# Substitutions in an antibody Fv directed at an OsmC family protein

The target was an OsmC family protein from Pseudomonadota.

Target sequence: MTIKKSANSKWSGDIKTGKGSISTQSGALNNQPYGFNTRFEDKPGSNPEELVAAAHSACFSMALSLALGEAGFTADNIDTKAVVSLDEVDDGFAVTHIALEVNAKIADIANEQFQALCEQTKKGCPISKLMNAEISLTANLL

Starting Fv: VH: QVQLQESGPGLVKPSQTLSLTCSFSGFSPGTSPLNFGWIRQPSGKGLEWLAHIGWLDKKSYNPSLKSRLTISKDTSKNQVSLKITSVTAADTAVYFCAHVFQLQSALSYWGQGTLVTVSS VL: DIQMTQSTSSLSASVGDRVTITCRASQSVDKDLNWYQQKPGKAVKLLIYYSALLQSGVPSRFSGSGSGTDYTLTISSLQQEDFATYFCQQSEDEPLTFGQGTKLEIK

This is the structural model for those sequences.
Amino acid sequence: MTIKKSANSKWSGDIKTGKGSISTQSGALNNQPYGFNTRFEDKPGSNPEELVAAAHSACFSMALSLALGEAGFTADNIDTKAVVSLDEVDDGFAVTHIALEVNAKIADIANEQFQALCEQTKKGCPISKLMNAEISLTANLL
Amino acid sequence: QVQLQESGPGLVKPSQTLSLTCSFSGFSPGTSPLNFGWIRQPSGKGLEWLAHIGWLDKKSYNPSLKSRLTISKDTSKNQVSLKITSVTAADTAVYFCAHVFQLQSALSYWGQGTLVTVSS
Amino acid sequence: DIQMTQSTSSLSASVGDRVTITCRASQSVDKDLNWYQQKPGKAVKLLIYYSALLQSGVPSRFSGSGSGTDYTLTISSLQQEDFATYFCQQSEDEPLTFGQGTKLEIK
Repeated sequence: MTIKKSANSKWSGDIKTGKGSISTQSGALNNQPYGFNTRFEDKPGSNPEELVAAAHSACFSMALSLALGEAGFTADNIDTKAVVSLDEVDDGFAVTHIALEVNAKIADIANEQFQALCEQTKKGCPISKLMNAEISLTANLL
Repeated sequence: QVQLQESGPGLVKPSQTLSLTCSFSGFSPGTSPLNFGWIRQPSGKGLEWLAHIGWLDKKSYNPSLKSRLTISKDTSKNQVSLKITSVTAADTAVYFCAHVFQLQSALSYWGQGTLVTVSS
Repeated sequence: DIQMTQSTSSLSASVGDRVTITCRASQSVDKDLNWYQQKPGKAVKLLIYYSALLQSGVPSRFSGSGSGTDYTLTISSLQQEDFATYFCQQSEDEPLTFGQGTKLEIK
């Protein structure tokens, strides 16, 4: 069985002054505007890199919950932040790095076990497996 | 707690189909996805992975045996099954079922094993 | 296929000894390496997964380490009940493969 989820975008105009919109199957994004200034300049708004960060942080939180369950733990809270770096490289632009920071409250787990489960999760998370970028992890047991 | 128990025919004649059933219980649905595998061990020899079936019914087979293997799962009966067609003496082994961790394929809990002898 | 080699097939030690069992993969398994204990007449028991994670209910005298191609299982103070055969298994790539086993015999 294959799970499929979809999204689409629309764009009109040139790269610098054109306007785009992003929509997702679920309606979580519905014609959300984005453009050159929200991606490469400081204008607040949607952009491809924050959507990658959203996907990775969400995937990591779910995968960590699974890893904890297999080890006999259930988290009271898992907060994951992802920061995606977009850099100019020899072949144009690339996402070169994703920095993950997780803060979790979990009863009765030793920090060493928590750290190892988080490292396993960084490797095993489906979105991590999609990435060619370097992934770094800071994991804090609260 | 978590329990797995293999059931098999004991004795199978060459060229027949070997059918194995694993009954499982004690898993918590929210924290233990139902992934299972089959492993065998011929007498005095090492362990050989045969097949896995994932909680969404993804099936994986050892390529050396793939054409003869069929794995299936029936969660309403708490059972995992394996069929091996066209058996020979080389298929004589203790057969184990095991639960498999989701993020990587460690075999977290095993059954006791059931001996299957292929003999005329 | 990734071949797993346990160079020592049999090991003798006394209760209280520190025991180390080694496992080498034919290519990197990137810490996707698990350790199992097998005793006659008993179900196989997972001890260590992902190189160093201790399975629930396994005594803390068991530990694992390693990376790349070289992995070890350590029993810090051997107990009478640790008399068994130990297998490594990689879960990095299919087909999943096991080492040949190391039988631990107590003097």

Binder residues are labelled VH or VL and numbered sequentially along each chain. Structures and effects on binding alike came from a model that predicted each complex and rated its interface; nothing was measured.

The site lay mainly on two helical stretches of the target, Ala63 to Ala71 and Gln113 to Gly124. VH covered the first, its CDR-H3 reaching across to the second, while VH Leu56 touched Ile3 in a target loop. VL faced the second stretch, where its Asp30, Asp32 and Glu92 formed salt bridges with target Lys123.

## 1. Methionine at VH 103

The first candidate had methionine in place of VH Leu103, a CDR-H3 residue resting on target Ala67 and Gly124. The modelled interface improved over the start, making this the current lead. Methionine kept those contacts, added target Ala63, Leu66 and Thr121, and made a backbone hydrogen bond to Glu70. Its longer, flexible side chain probably filled the space between the helices more fully.

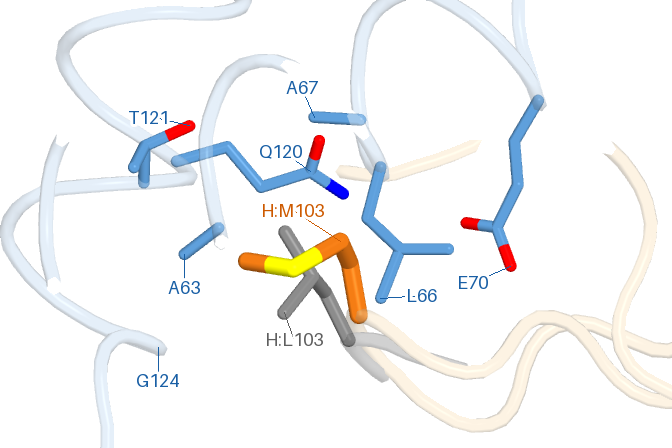
Methionine (orange) in place of VH Leu103 (gray), with target residues including Ala63, Leu66, Ala67, Glu70 and Gly124 (blue). The close-ups each come from a single predicted structure, whose polar contacts are dashed; the text counts only contacts that most of the models share.

## 2. Glutamine at VH 33

Glutamine went in place of VH Pro33, which lay against target Leu66 from CDR-H1. Computed binding was about the same, and the lead was kept. Glutamine only grazed Leu66, suggesting that close packing here contributed little.

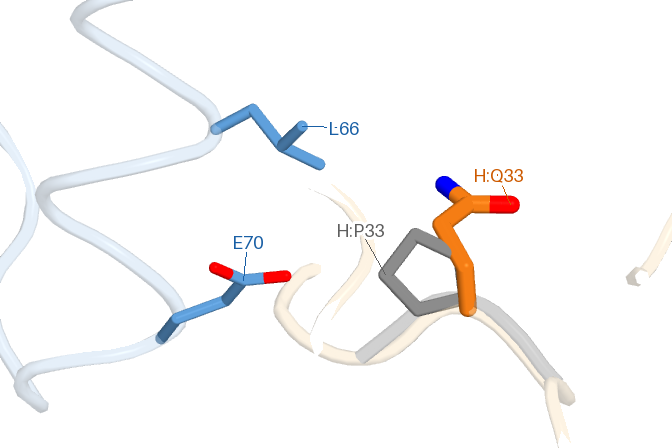
Glutamine in place of VH Pro33, with target Leu66 and Glu70.

## 3. Leucine at VL 50

This candidate carried leucine in place of VL Tyr50, a CDR-L2 residue lying against target Gln120. The modelled interface deteriorated sharply, so tyrosine stayed. Leucine still met Gln120, and VH Met103 and VL Leu53 gained contacts, but VH Leu56 lost a backbone hydrogen bond with target Met1 and VL Asp30 lost its packing against target Lys123. Removing the broad ring may have shifted how the whole Fv sat.

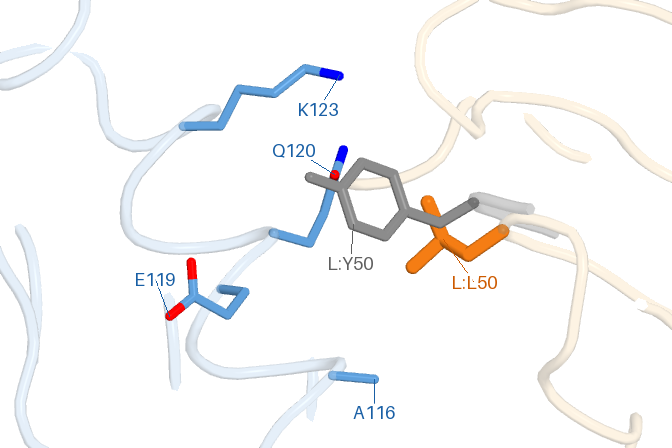
Leucine in place of VL Tyr50, with target Ala116, Glu119, Gln120 and Lys123.

## 4. Arginine at VL 53

Arginine was put in place of VL Leu53, which covered target Ala116 and Leu117 from CDR-L2. The substitution was predicted to impair binding severely and was dropped. The complex could not be modelled with confidence, leaving arginine's contacts unknown. A long, charged side chain was probably a poor match for this nonpolar patch.

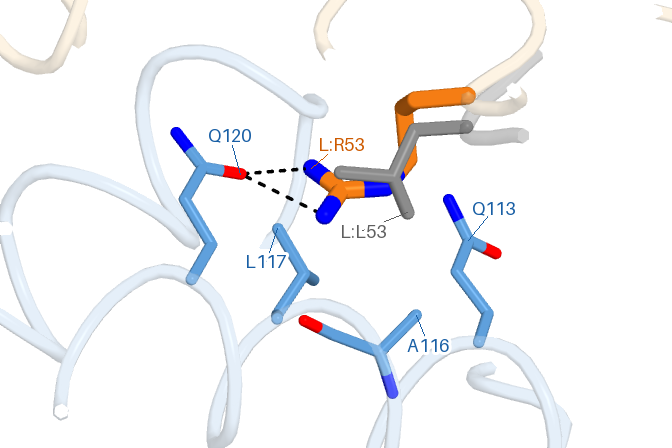
Arginine in place of VL Leu53, with target Gln113, Ala116, Leu117 and Gln120.

## 5. Valine at VL 52

Next came valine in place of VL Ala52, a CDR-L2 residue without consistent target contact. Computed binding went up, and VL Val52 joined VH Met103 in the current lead. Valine only brushed target Ala116. It may have extended the nonpolar surface beside VL Leu53, although so light a contact hardly explained the gain.

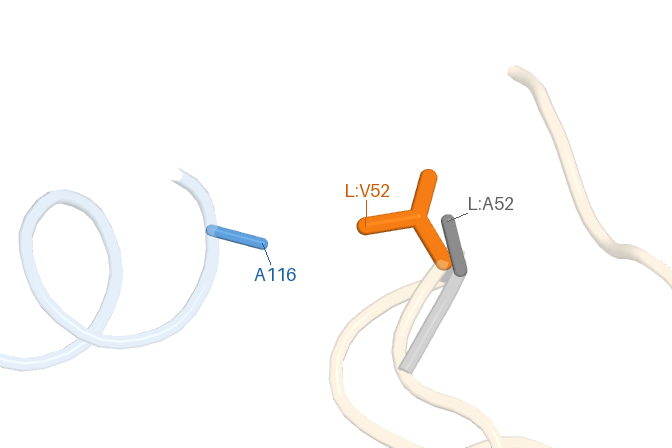
Valine in place of VL Ala52, with target Ala116.

## 6. Asparagine at VL 50

Asparagine was tried in place of VL Tyr50, which now spanned target Glu119, Gln120 and Lys123. Computed binding went down, and the lead stood. Asparagine reached only Gln120. Since both a nonpolar and a polar replacement fell short, the size and flat face of the ring probably mattered.

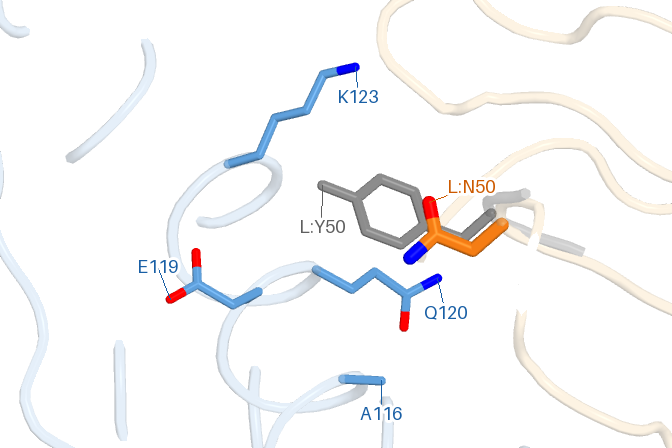
Asparagine in place of VL Tyr50, with target Ala116, Glu119, Gln120 and Lys123.

## 7. Arginine at VL 49

This candidate had arginine in place of VL Tyr49, a framework residue lightly touching target Glu70, Ala71, Leu117 and Gln120. The modelled interface deteriorated, and tyrosine was retained. Arginine made the same faint contacts, so these did not explain the loss. Its charge, which formed no salt bridge with Glu70, may have been costly to shield from water.

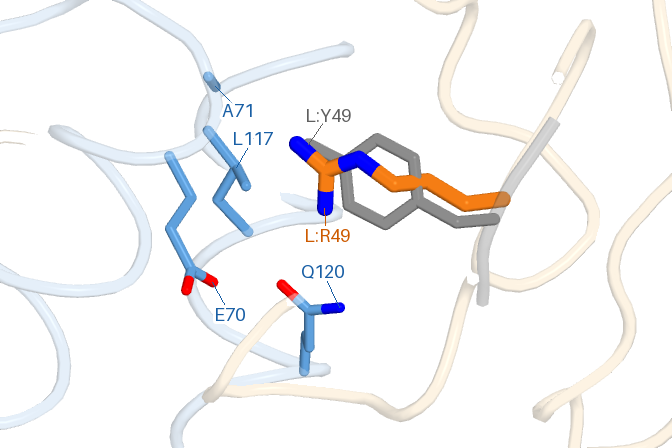
Arginine in place of VL Tyr49, with target Glu70, Ala71, Leu117 and Gln120.

## 8. Lysine at VL 53

Lysine went in place of VL Leu53, which still sat against target Ala116 and Leu117. Computed binding fell steeply, leaving the lead unchanged. No reliable arrangement of the complex emerged. As with arginine, the likely cause was a charge brought against a nonpolar surface.

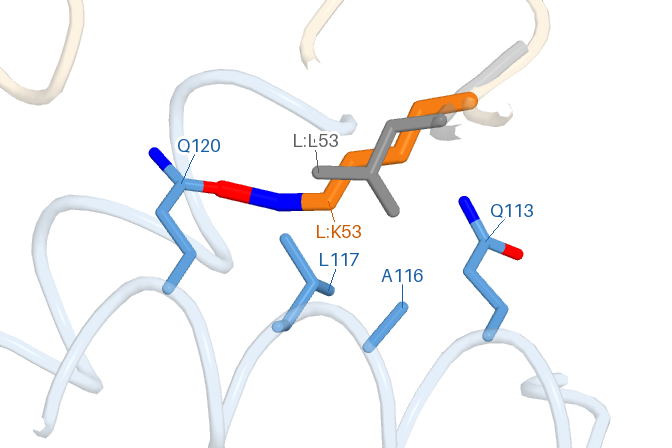
Lysine in place of VL Leu53, with target Gln113, Ala116, Leu117 and Gln120.

## 9. Methionine at VL 92

Methionine was put in place of VL Glu92, the CDR-L3 salt-bridge partner of target Lys123. Predicted binding scarcely changed, and glutamate was kept. Methionine made no lasting contact with the target. The bridge therefore seemed dispensable, perhaps because VL Asp30 and Asp32 already paired with the lysine.

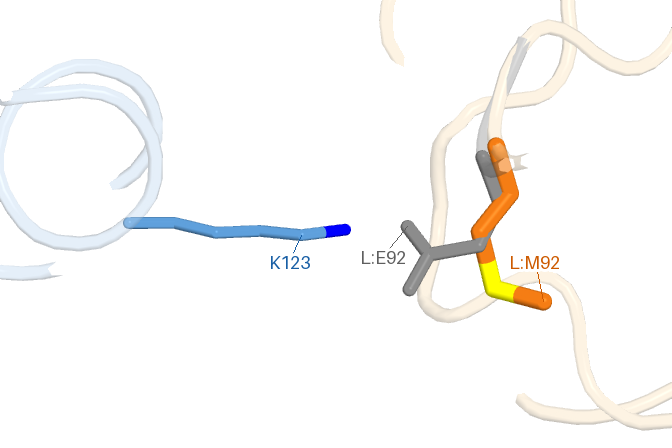
Methionine in place of VL Glu92, with target Lys123.

## 10. Tryptophan at VL 32

This candidate carried tryptophan in place of VL Asp32, which formed a salt bridge with target Lys123 from CDR-L1. The modelled interface held about level, and the lead remained. Tryptophan lay against target Gln120, Lys123 and Gly124, and VL Tyr50 gained a hydrogen bond to Lys123. However, the bridges from VL Asp32 and Glu92 disappeared, as did the backbone hydrogen bond between VH Met103 and target Glu70. Gains and losses apparently cancelled.

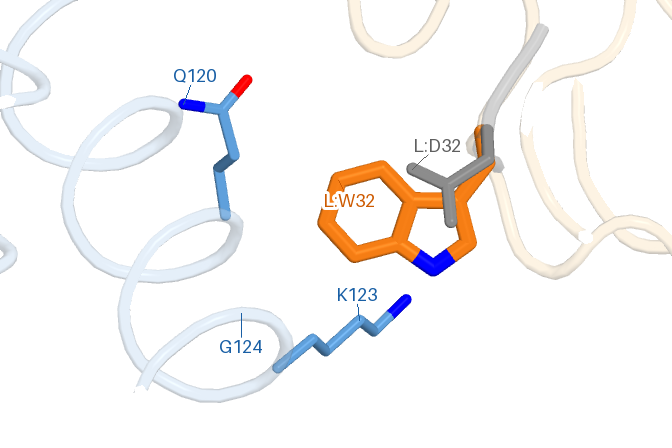
Tryptophan in place of VL Asp32, with target Gln120, Lys123 and Gly124.

## 11. Glutamate at VH 103

Glutamate was tried in place of VH Met103, which touched target Ala63, Leu66, Ala67 and Gly124 and made a backbone hydrogen bond to Glu70. It was predicted to impair binding greatly, so methionine stayed. Only the Leu66 contact survived. A carboxylate was probably ill suited to this nonpolar space and may also have been repelled by Glu70.

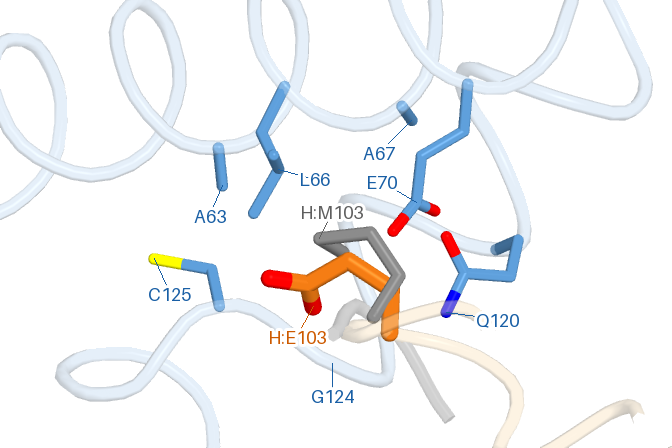
Glutamate in place of VH Met103, with target residues including Ala63, Leu66, Ala67, Glu70 and Gly124.

## 12. Proline at VL 53

Proline went in place of VL Leu53, the partner of target Ala116 and Leu117. The modelled interface deteriorated markedly, and the candidate was set aside. Proline touched Ala116 but lost Leu117. Nonpolar character alone seemed insufficient: proline has less reach and may also have distorted the loop.

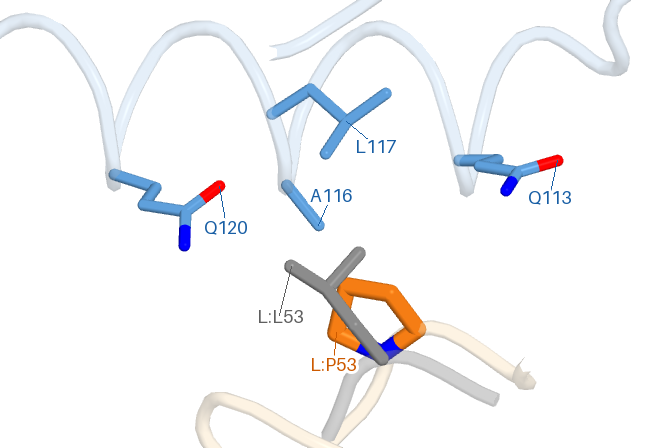
Proline in place of VL Leu53, with target Gln113, Ala116, Leu117 and Gln120.

## 13. Arginine at VL 53, beside Val52

Arginine was again put in place of VL Leu53, over target Ala116 and Leu117, this time with VL Val52 present. Computed binding dropped sharply, and leucine was retained. The placement of the Fv was once more uncertain, suggesting that the neighbouring valine did not make a charge acceptable here.

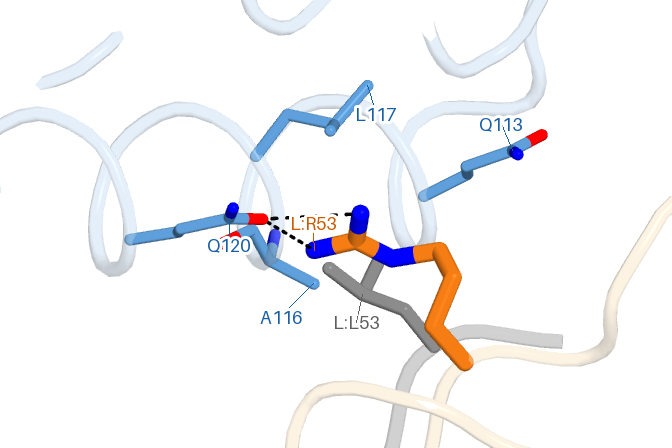
Arginine in place of VL Leu53, with target Gln113, Ala116, Leu117 and Gln120.

## 14. Glycine at VH 104

This candidate had glycine in place of VH Gln104, a CDR-H3 residue that skimmed target Gln120. The substitution was predicted to improve binding and entered the current lead. Glycine also touched Gln120 only lightly, but backbone hydrogen bonds appeared between VH Thr31 and target Glu70 and between VH Met103 and target Gln120. Its small size and backbone freedom probably let the loops settle more closely.

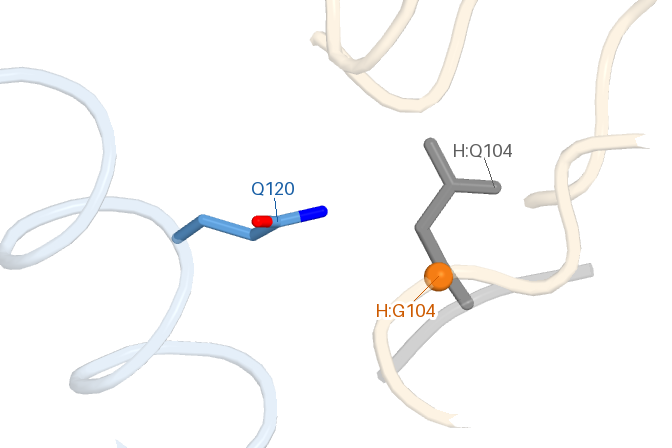
Glycine in place of VH Gln104, with target Gln120.

## The resulting design

Candidate 14 was the best overall, combining VH Met103, VH Gly104 and VL Val52. Its computed binding was far better than that of the start, and its interface was modelled with confidence.

Final Fv: VH: QVQLQESGPGLVKPSQTLSLTCSFSGFSPGTSPLNFGWIRQPSGKGLEWLAHIGWLDKKSYNPSLKSRLTISKDTSKNQVSLKITSVTAADTAVYFCAHVFQMGSALSYWGQGTLVTVSS VL: DIQMTQSTSSLSASVGDRVTITCRASQSVDKDLNWYQQKPGKAVKLLIYYSVLLQSGVPSRFSGSGSGTDYTLTISSLQQEDFATYFCQQSEDEPLTFGQGTKLEIK

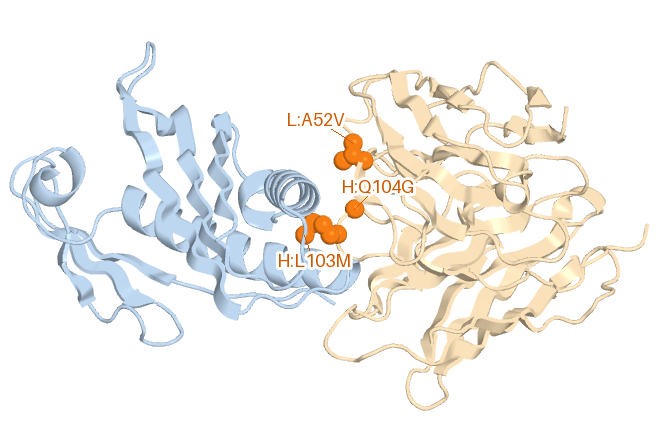
The whole final complex, with the target pale blue, the binder pale orange and the substituted side chains as orange spheres.

The predictions favored a long, flexible, nonpolar side chain at VH 103 between the target helices, with glycine beside it at VH 104. On the second helix they favored an aromatic ring at VL 50, leucine at VL 53 across target Ala116 and Leu117, and valine over alanine at VL 52. Hydrogen bonds from CDR-H1 and CDR-H3 converged on target Glu70, and VL Asp30 paired with target Lys123, though these interactions were not tested in isolation. VH 33, VL 32 and VL 92 each tolerated the one replacement tried. The predictions weighed against smaller side chains at VL 50, arginine at VL 49, a positive charge or proline at VL 53, and a negative charge at VH 103.